# Minibinder variants against a MarR family regulator

The target was a DNA-binding MarR family transcriptional regulator from Actinomycetes.

Target sequence: MKYLHYVTDRTSLTTTLDKVLHLSTLLAADQARFERETGLTSARIHLLWVLGLHGPSTQQVLASALEVTPRNVTGLVDGLVASGHVTRQPHPSDRRATLVTPTASGARAIRDLRESHADLAQQLFADVPASRLAAFDATLDETIATVTRLMKDHA

Starting binder sequence: SPPRPGETWAELRARRRAEGETAAQLPGHYTGKTMEEQMQRALKNMLDVAKGYLKKGNEAYARKALEVFIMAYPEAADRARAEFEKLL

Predicted complex (target, then binder):
Amino acid sequence: MKYLHYVTDRTSLTTTLDKVLHLSTLLAADQARFERETGLTSARIHLLWVLGLHGPSTQQVLASALEVTPRNVTGLVDGLVASGHVTRQPHPSDRRATLVTPTASGARAIRDLRESHADLAQQLFADVPASRLAAFDATLDETIATVTRLMKDHA
Amino acid sequence: SPPRPGETWAELRARRRAEGETAAQLPGHYTGKTMEEQMQRALKNMLDVAKGYLKKGNEAYARKALEVFIMAYPEAADRARAEFEKLL
Repeated sequence: MKYLHYVTDRTSLTTTLDKVLHLSTLLAADQARFERETGLTSARIHLLWVLGLHGPSTQQVLASALEVTPRNVTGLVDGLVASGHVTRQPHPSDRRATLVTPTASGARAIRDLRESHADLAQQLFADVPASRLAAFDATLDETIATVTRLMKDHA
Repeated sequence: SPPRPGETWAELRARRRAEGETAAQLPGHYTGKTMEEQMQRALKNMLDVAKGYLKKGNEAYARKALEVFIMAYPEAADRARAEFEKLL
């Protein structure tokens, strides 16, 4: 009886959603801790992450990648210049453009973000059997795609 | 281009990359790229930028681009230095 109950018992859709929401809250709390430790807002951290993924970039490229307005990205870059994490440098081929590029401190912050990301992934998933992780990953892909579509429809 | 029936998020991202689209990135956002592919993209961008500065005689800016890349990707330092030397 208890074995069949466990196997045939289905988590309700809302119970699974509650687990996703709980995980989101825990990850947001960890992000808030990182913000307190670095003094950087979430938006500025996101810009540094994008800069690490793409390398030196114009503000137009950054605004597009972050899906924010040109005015918003200018404010983010200004804040990161003031905190010493990025500089604006002359674009090598377009006299009217500048590249946003990390400073030494910005590059170290990018490395720390990358290392923290890799460490967390290891802590969460290293002991999960490969087939279960692949199934979880595929379900996450589908869920993210659905949420993204629903958000576009709502807007 | 829009998602196709049965297409996974990873397949969609790969297709859009091949089409030349730039996707918004968040910390932890999955792009479908391996760590090696992400490093290779950043390395190529650094080398393109450095090459542009060298053509303008701005070797100091070119070398700064290399140093900053190595600080961000220390695991790729030897490869980055070797590729940079080819530009000189």

All structures and outcomes described here were computed, and none was measured.

## Helices 2 and 3 and the adjoining loops

Step 1 evaluated M71R in binder helix 3, where the methionine lay against target A104 and A107. This binder was predicted to bind far more weakly than the starting design, which remained the running best. No reliable pose emerged. A long, positively charged side chain probably suited this small patch poorly, with target R108 and R111 close by.

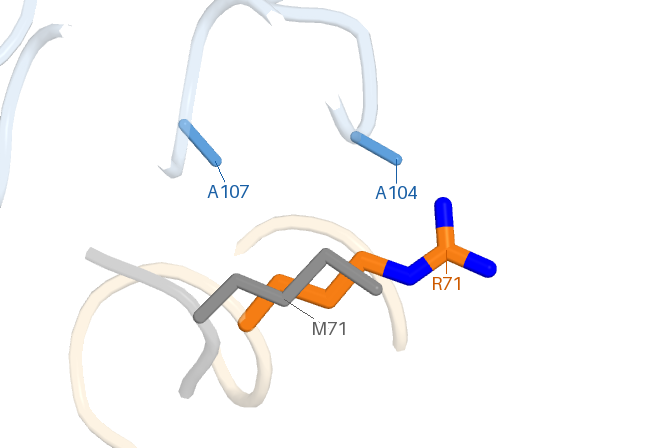
M71R beside target A104 and A107, with the old side chain in gray, the new one in orange and target residues in blue. Here and below, any dashes link polar atoms that lie close in one sampled model; the text counts only contacts that most of the models share.

Step 2 made R41Q + V49M in helix 2, where R41 grazed target L53 and V49 rested on target L99. With these replacements, predicted affinity fell, and neither was kept. The binder could not be placed with confidence. Methionine may have been too long for the valine's site, but the two effects were not separated.

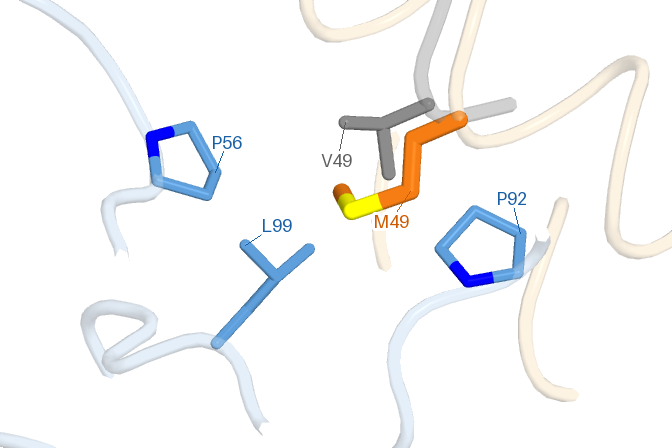
V49M with target P56, P92 and L99.

Step 3 combined V68F + M71R in helix 3. V68 had contacted target P102, and M71 target A104 and A107. The binder was now expected to bind much less readily and was set aside. Its pose was uncertain. Because M71R alone had already caused a large loss, the step revealed little about phenylalanine at position 68.

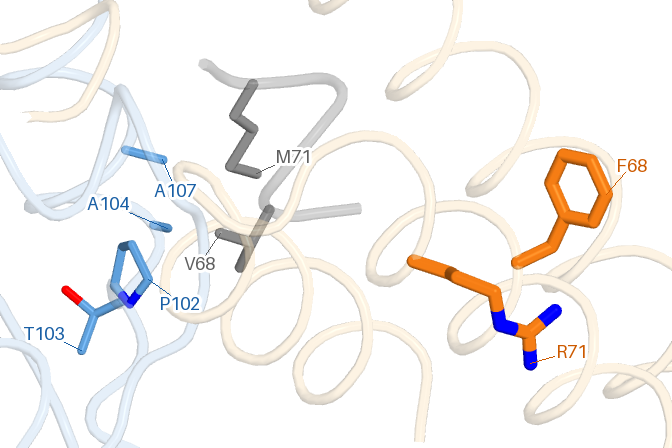
V68F + M71R laid onto the earlier pose, with target P102, T103, A104 and A107.

Step 4 introduced L26R + N45F. Binder loop residue L26 touched target H46, while N45 in helix 2 lay against target H54 and hydrogen-bonded to the backbone of H54 and P56. Set against this variant, the running best was predicted to be the better binder by far, and it was retained. No dependable complex was obtained. Phenylalanine cannot make asparagine's side-chain hydrogen bonds, although the new loop charge may also have contributed.

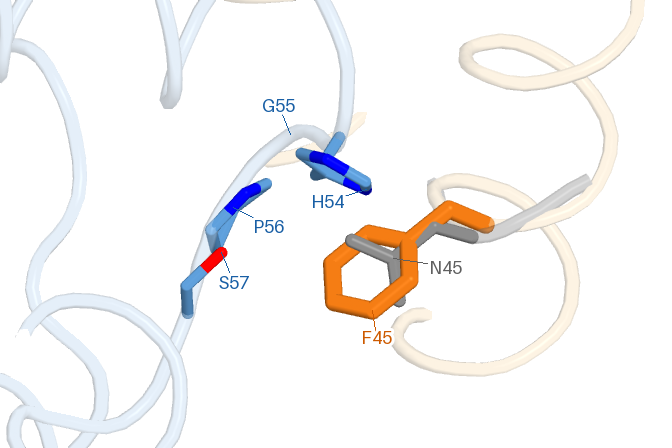
N45F with target H54, G55, P56 and S57.

Step 5 evaluated G52F, at a helix 2 glycine that only brushed target P92. This binder was computed to bind far more weakly than the running best and was dropped. Its contacts could not be assigned, but a large ring in place of a hydrogen atom plausibly crowded the target loop around P92.

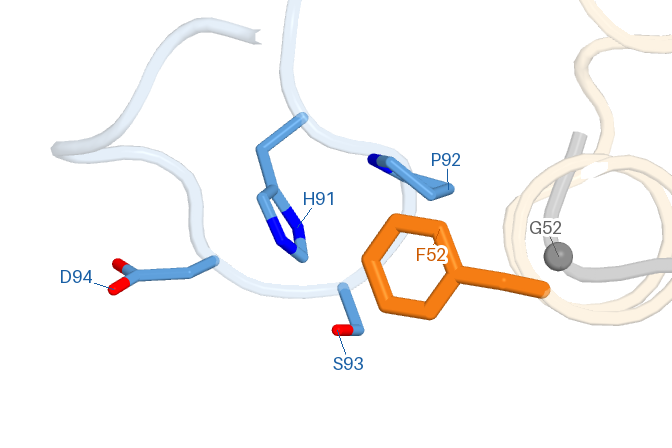
G52F laid onto the earlier pose, with target H91, P92, S93 and D94.

Step 6 made E75N in the loop after helix 3, where the glutamate formed a salt bridge with target R114. With E75N, predicted affinity stayed about where it was, and the running best was unchanged. The pose shifted, and N75 found no lasting partner. The salt bridge appeared dispensable, perhaps because water competes well for exposed charges.

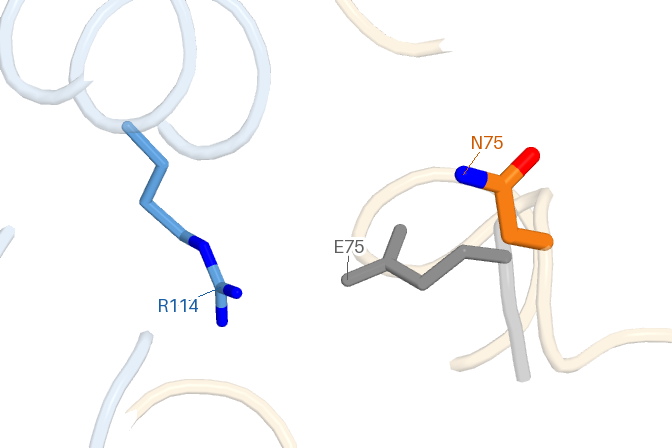
E75N with target R114.

Step 7 introduced M71Q at the helix 3 contact with target A104 and A107. The binder was predicted to bind about as readily as before, and methionine was retained. In a shifted pose, the backbone of Q71 hydrogen-bonded to target R114. A flexible, uncharged side chain of about methionine's size thus seemed acceptable where arginine had not been.

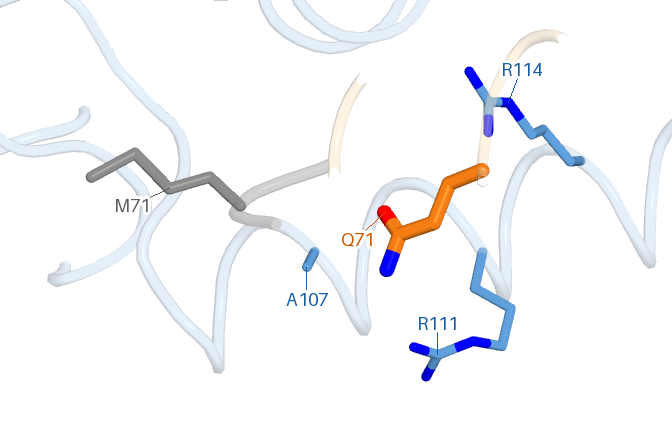
M71Q with target A107, R111 and R114, the old binder laid onto the new pose.

## The long loop and its flanking helices

Step 8 made L26P + K33L in the long loop between helices 1 and 2. L26 had touched target H46, whereas K33 had no persistent contact. In the prediction, the running best was outperformed by a wide margin, and this variant took its place.

The pose shifted, setting P26 against target F34, L113 and S116 and bringing L33 just within reach of target L53. Binder A24, P27 and A72 gained contacts with target F34, I45 and A107, respectively. Proline may have stiffened the loop in a shape suited to this largely nonpolar surface, although the gain belonged to the pair.

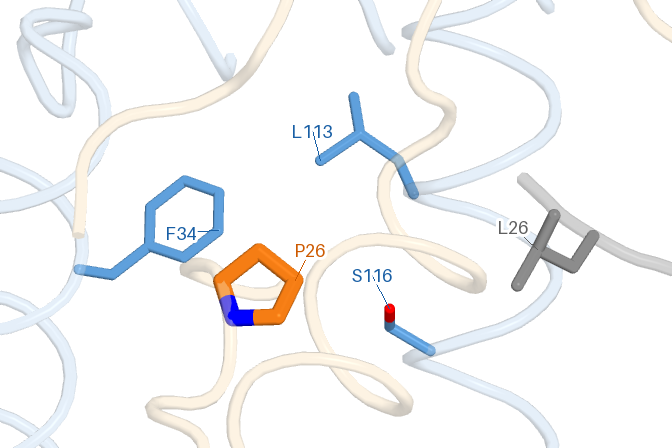
L26P with target F34, L113 and S116, the old binder laid onto the new pose.

Step 9 evaluated W9N + R41I. In the new running best, W9 of helix 1 lay against target F34, L40, A109 and D112, and R41 of helix 2 against target L53. This binder was predicted to bind about as strongly as the running best and was not adopted. N9 held no stable contact, I41 only grazed target L53, and binder H29 lost its contact with target W49. The tryptophan apparently mattered less than its packing suggested, unless R41I compensated.

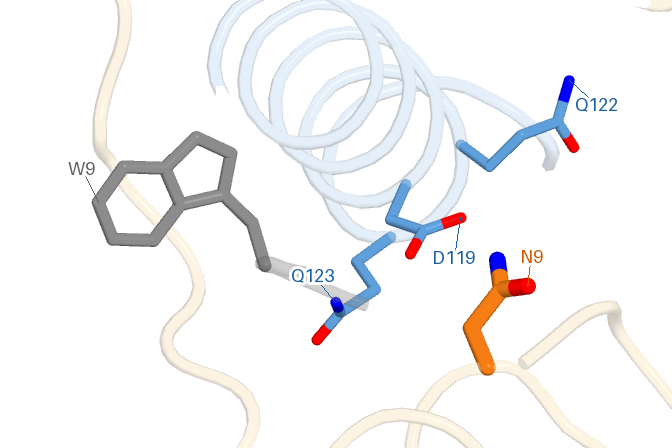
W9N with target D119, Q122 and Q123, the old binder laid onto the new pose.

Step 10 made Q25F + M35E. Loop residue Q25 touched target L120 and hydrogen-bonded through its backbone to target D30, while M35 in helix 2 leaned on target R114. With both replacements, modelled affinity stayed roughly level, and the pair was not carried forward.

F25 lay against target L27, D30 and L120, with its backbone bonded to D30 and Q31, but E35 had no regular partner. Contacts also rearranged at binder H29, N45, M71 and Y73. Either both replacements were neutral or their effects cancelled.

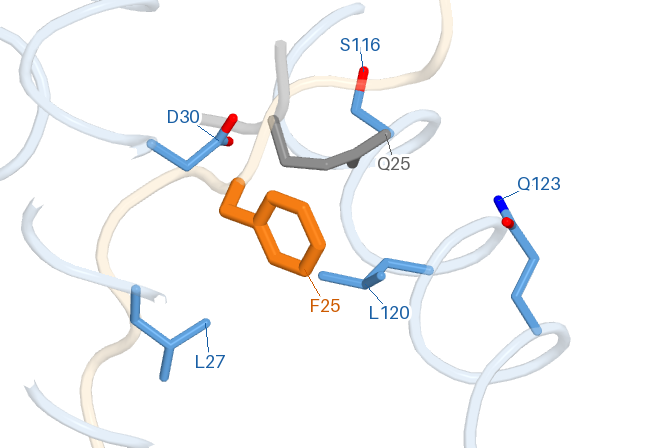
Q25F with target L27, D30, S116, L120 and Q123.

## The target-facing sides of helices 2 and 3

Step 11 introduced A42L + Y53Q in helix 2. A42 lightly touched target G52 and L53. Binder Y53 rested on target P92 and hydrogen-bonded to target Q89 and the backbone of P90. The binder was now predicted to bind far less readily and was discarded. No trustworthy pose resulted. Glutamine probably could not reproduce tyrosine's reach and flat packing surface, but an effect of the leucine could not be excluded.

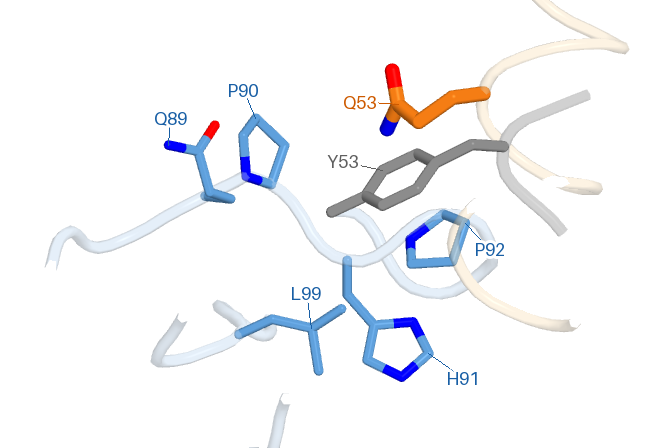
Y53Q with target Q89, P90, H91, P92 and L99.

Step 12 made M71V + P74Q, in helix 3 and the following loop. M71 had contacted target A104 and A107, and P74 target R111. The running best was predicted to remain the better binder and was kept.

In a shifted pose, V71 met target A107 and R108, and Q74 both touched and hydrogen-bonded to target R111. Binder T31 reached target L53, while binder Q25 left target L120. Valine's poor fit to helices or the loss of proline's rigidity may have outweighed the added hydrogen bond.

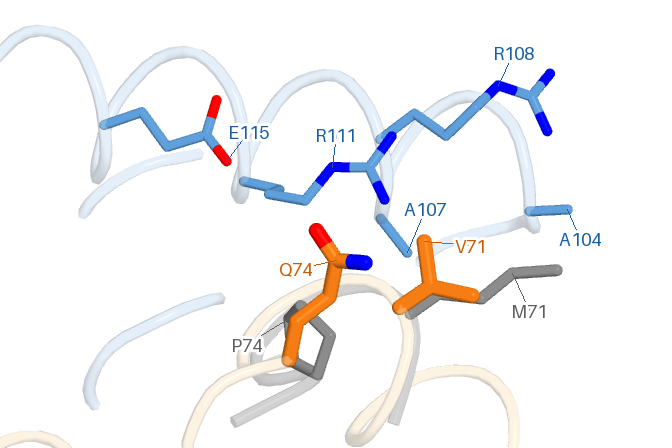
M71V + P74Q with target A104, A107, R108, R111 and E115.

## Loop positions 23 to 27 and the helical contacts

Step 13 evaluated P27N + N45E. Loop residue P27 sat among target Q31, F34, S42 and I45, and its backbone hydrogen-bonded to target W49. Binder N45 touched target H54 and bonded to its backbone. This binder was computed to bind far more weakly than the running best and was rejected. Its placement was unresolved. A looser, more polar loop or a carboxylate unable to donate asparagine's hydrogen bond could each have been responsible.

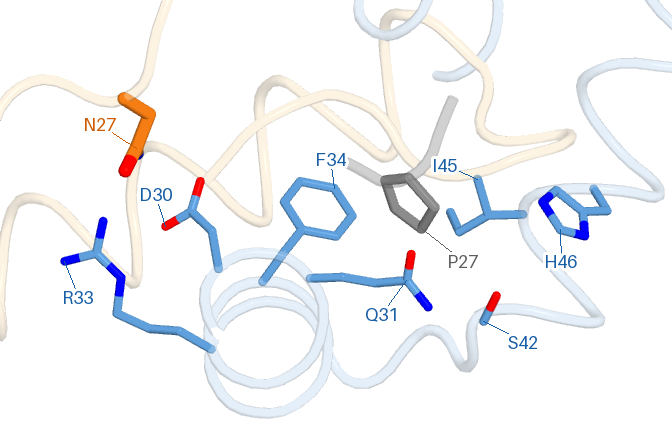
P27N laid onto the earlier pose, with target residues including Q31, F34, S42 and I45.

Step 14 made Q25F alone, replacing the loop glutamine that contacted target D30 and L120. With Q25F, predicted affinity rose, and the variant became the running best.

F25 kept the same contacts, while binder W9 gained a hydrogen bond to target H85 and binder A10 and E11 reached target R108. The local contacts did not explain the gain, though an aromatic ring plausibly suited target L120 better than an amide. Comparison with step 10 suggested that M35E had cancelled the benefit there.

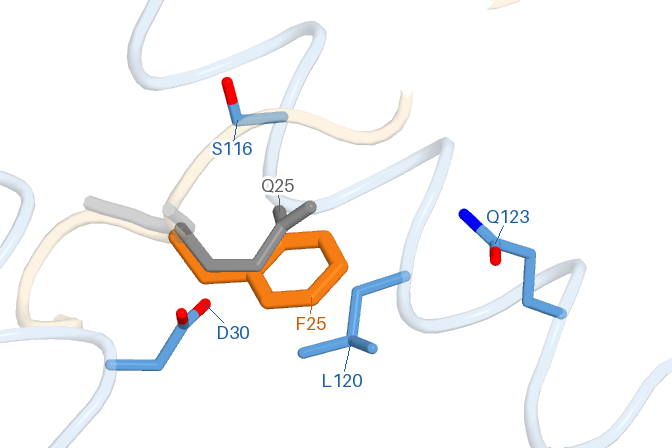
Q25F with target D30, S116, L120 and Q123.

Step 15 introduced P26W + A42W. P26 in the loop nestled against target F34, L113 and S116, and A42 in helix 2 skimmed target G52 and L53. The binder was now expected to bind less readily, and the pair was dropped.

W26 lay against target H117 instead, while W42 spread over target G52, H54, G55, P56, P102 and I110. Binder H29, R41 and N45 gained contacts, and W9 and A10 lost some. Vacating the proline's site may have cost more than the new packing returned, although neither tryptophan was tested alone.

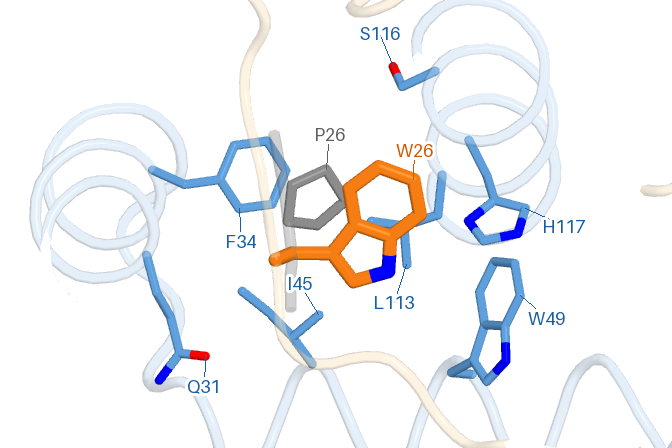
P26W with target residues including F34, L113, S116 and H117.

Step 16 made M71Y at the helix 3 site facing target A104 and A107. The running best was modelled as the better binder of the two, so methionine stayed. Y71 contacted target A107 and R108 in a shifted pose, in which binder F25 and P27 gained contacts and W9 parted from target T38, L40 and H85. The rigid ring was probably too bulky to fit without moving the binder.

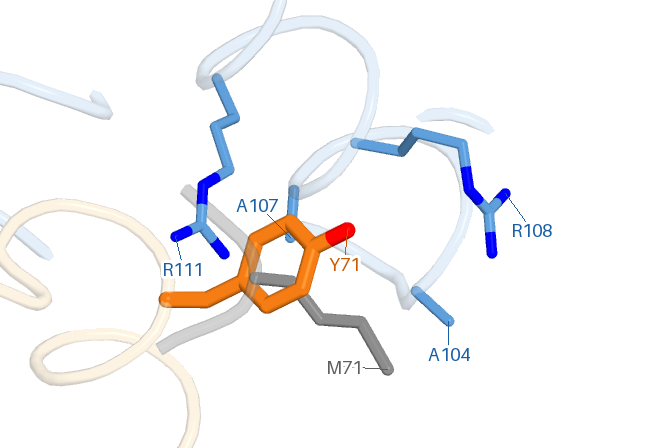
M71Y with target A104, A107, R108 and R111.

Step 17 evaluated P26I, at the loop proline lying against target F34, L113 and S116. This binder was predicted to bind more weakly than the running best, and proline was retained. I26 made only glancing contact with target L113 and H117, and binder W9 lost contacts. This single replacement suggested that the site favored proline's compact ring or constrained backbone over hydrophobicity alone.

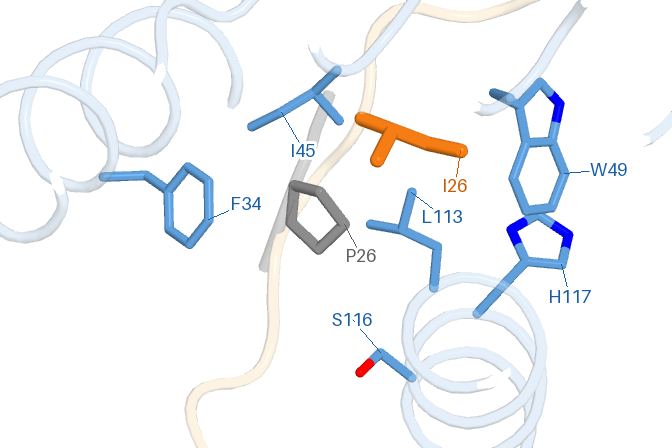
P26I with target F34, I45, W49, L113, S116 and H117.

Step 18 made A10E + A23L. A10 in helix 1 touched target R108, and A23 in the loop brushed target D30 and R33. With these replacements, computed affinity rose, and both were carried forward.

E10 hydrogen-bonded to target H85 and lay against target R108 and A109, whereas L23 remained peripheral. Binder F25 gained packing with target D30, and binder E11 lost its contact and salt bridge with target R108. The new hydrogen bond offered a plausible explanation, but neither replacement was isolated.

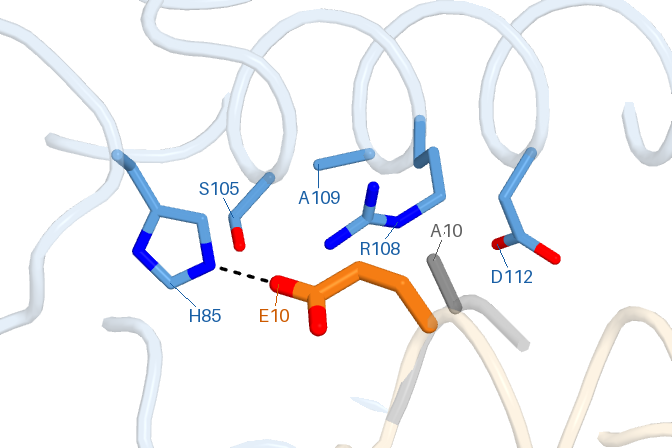
A10E with target H85, S105, R108, A109 and D112.

## The whole interface

The best design overall came from step 18 and carried A10E + A23L + Q25F + L26P + K33L. It was predicted to bind far more strongly than the starting design, and its interface was modelled with confidence.

Final binder sequence: SPPRPGETWEELRARRRAEGETLAFPPGHYTGLTMEEQMQRALKNMLDVAKGYLKKGNEAYARKALEVFIMAYPEAADRARAEFEKLL

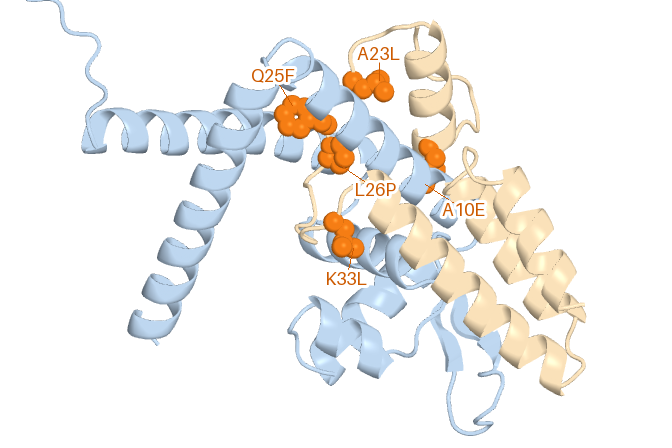
The final complex, with the target in pale blue, the binder in pale orange and side chains that differ from the start as orange spheres.

The predictions favored a constrained, largely nonpolar binder loop, with phenylalanine at position 25 against target L120 and proline at 26 against target F34, L113 and S116. Single replacements supported both choices. Support for proline at 27, leucine at 33 beside target L53 and glutamate at 10 beside target H85 came only from paired replacements.

Along helix 2, the favored binder kept methionine at 35 against target R114 and glycine at 52. Paired replacements also argued for retaining a small residue at 42, a neutral hydrogen-bonding amide at 45, valine at 49, and tyrosine at 53 to reach target Q89, P90 and P92. In helix 3, position 71 was best served by a flexible, uncharged side chain, either methionine or glutamine. Binder E75, and less certainly W9, appeared replaceable despite conspicuous contacts.

The predictions most directly disfavored arginine or tyrosine at binder position 71, phenylalanine at 52, isoleucine in place of proline at 26 and, alongside F25, glutamate at 35.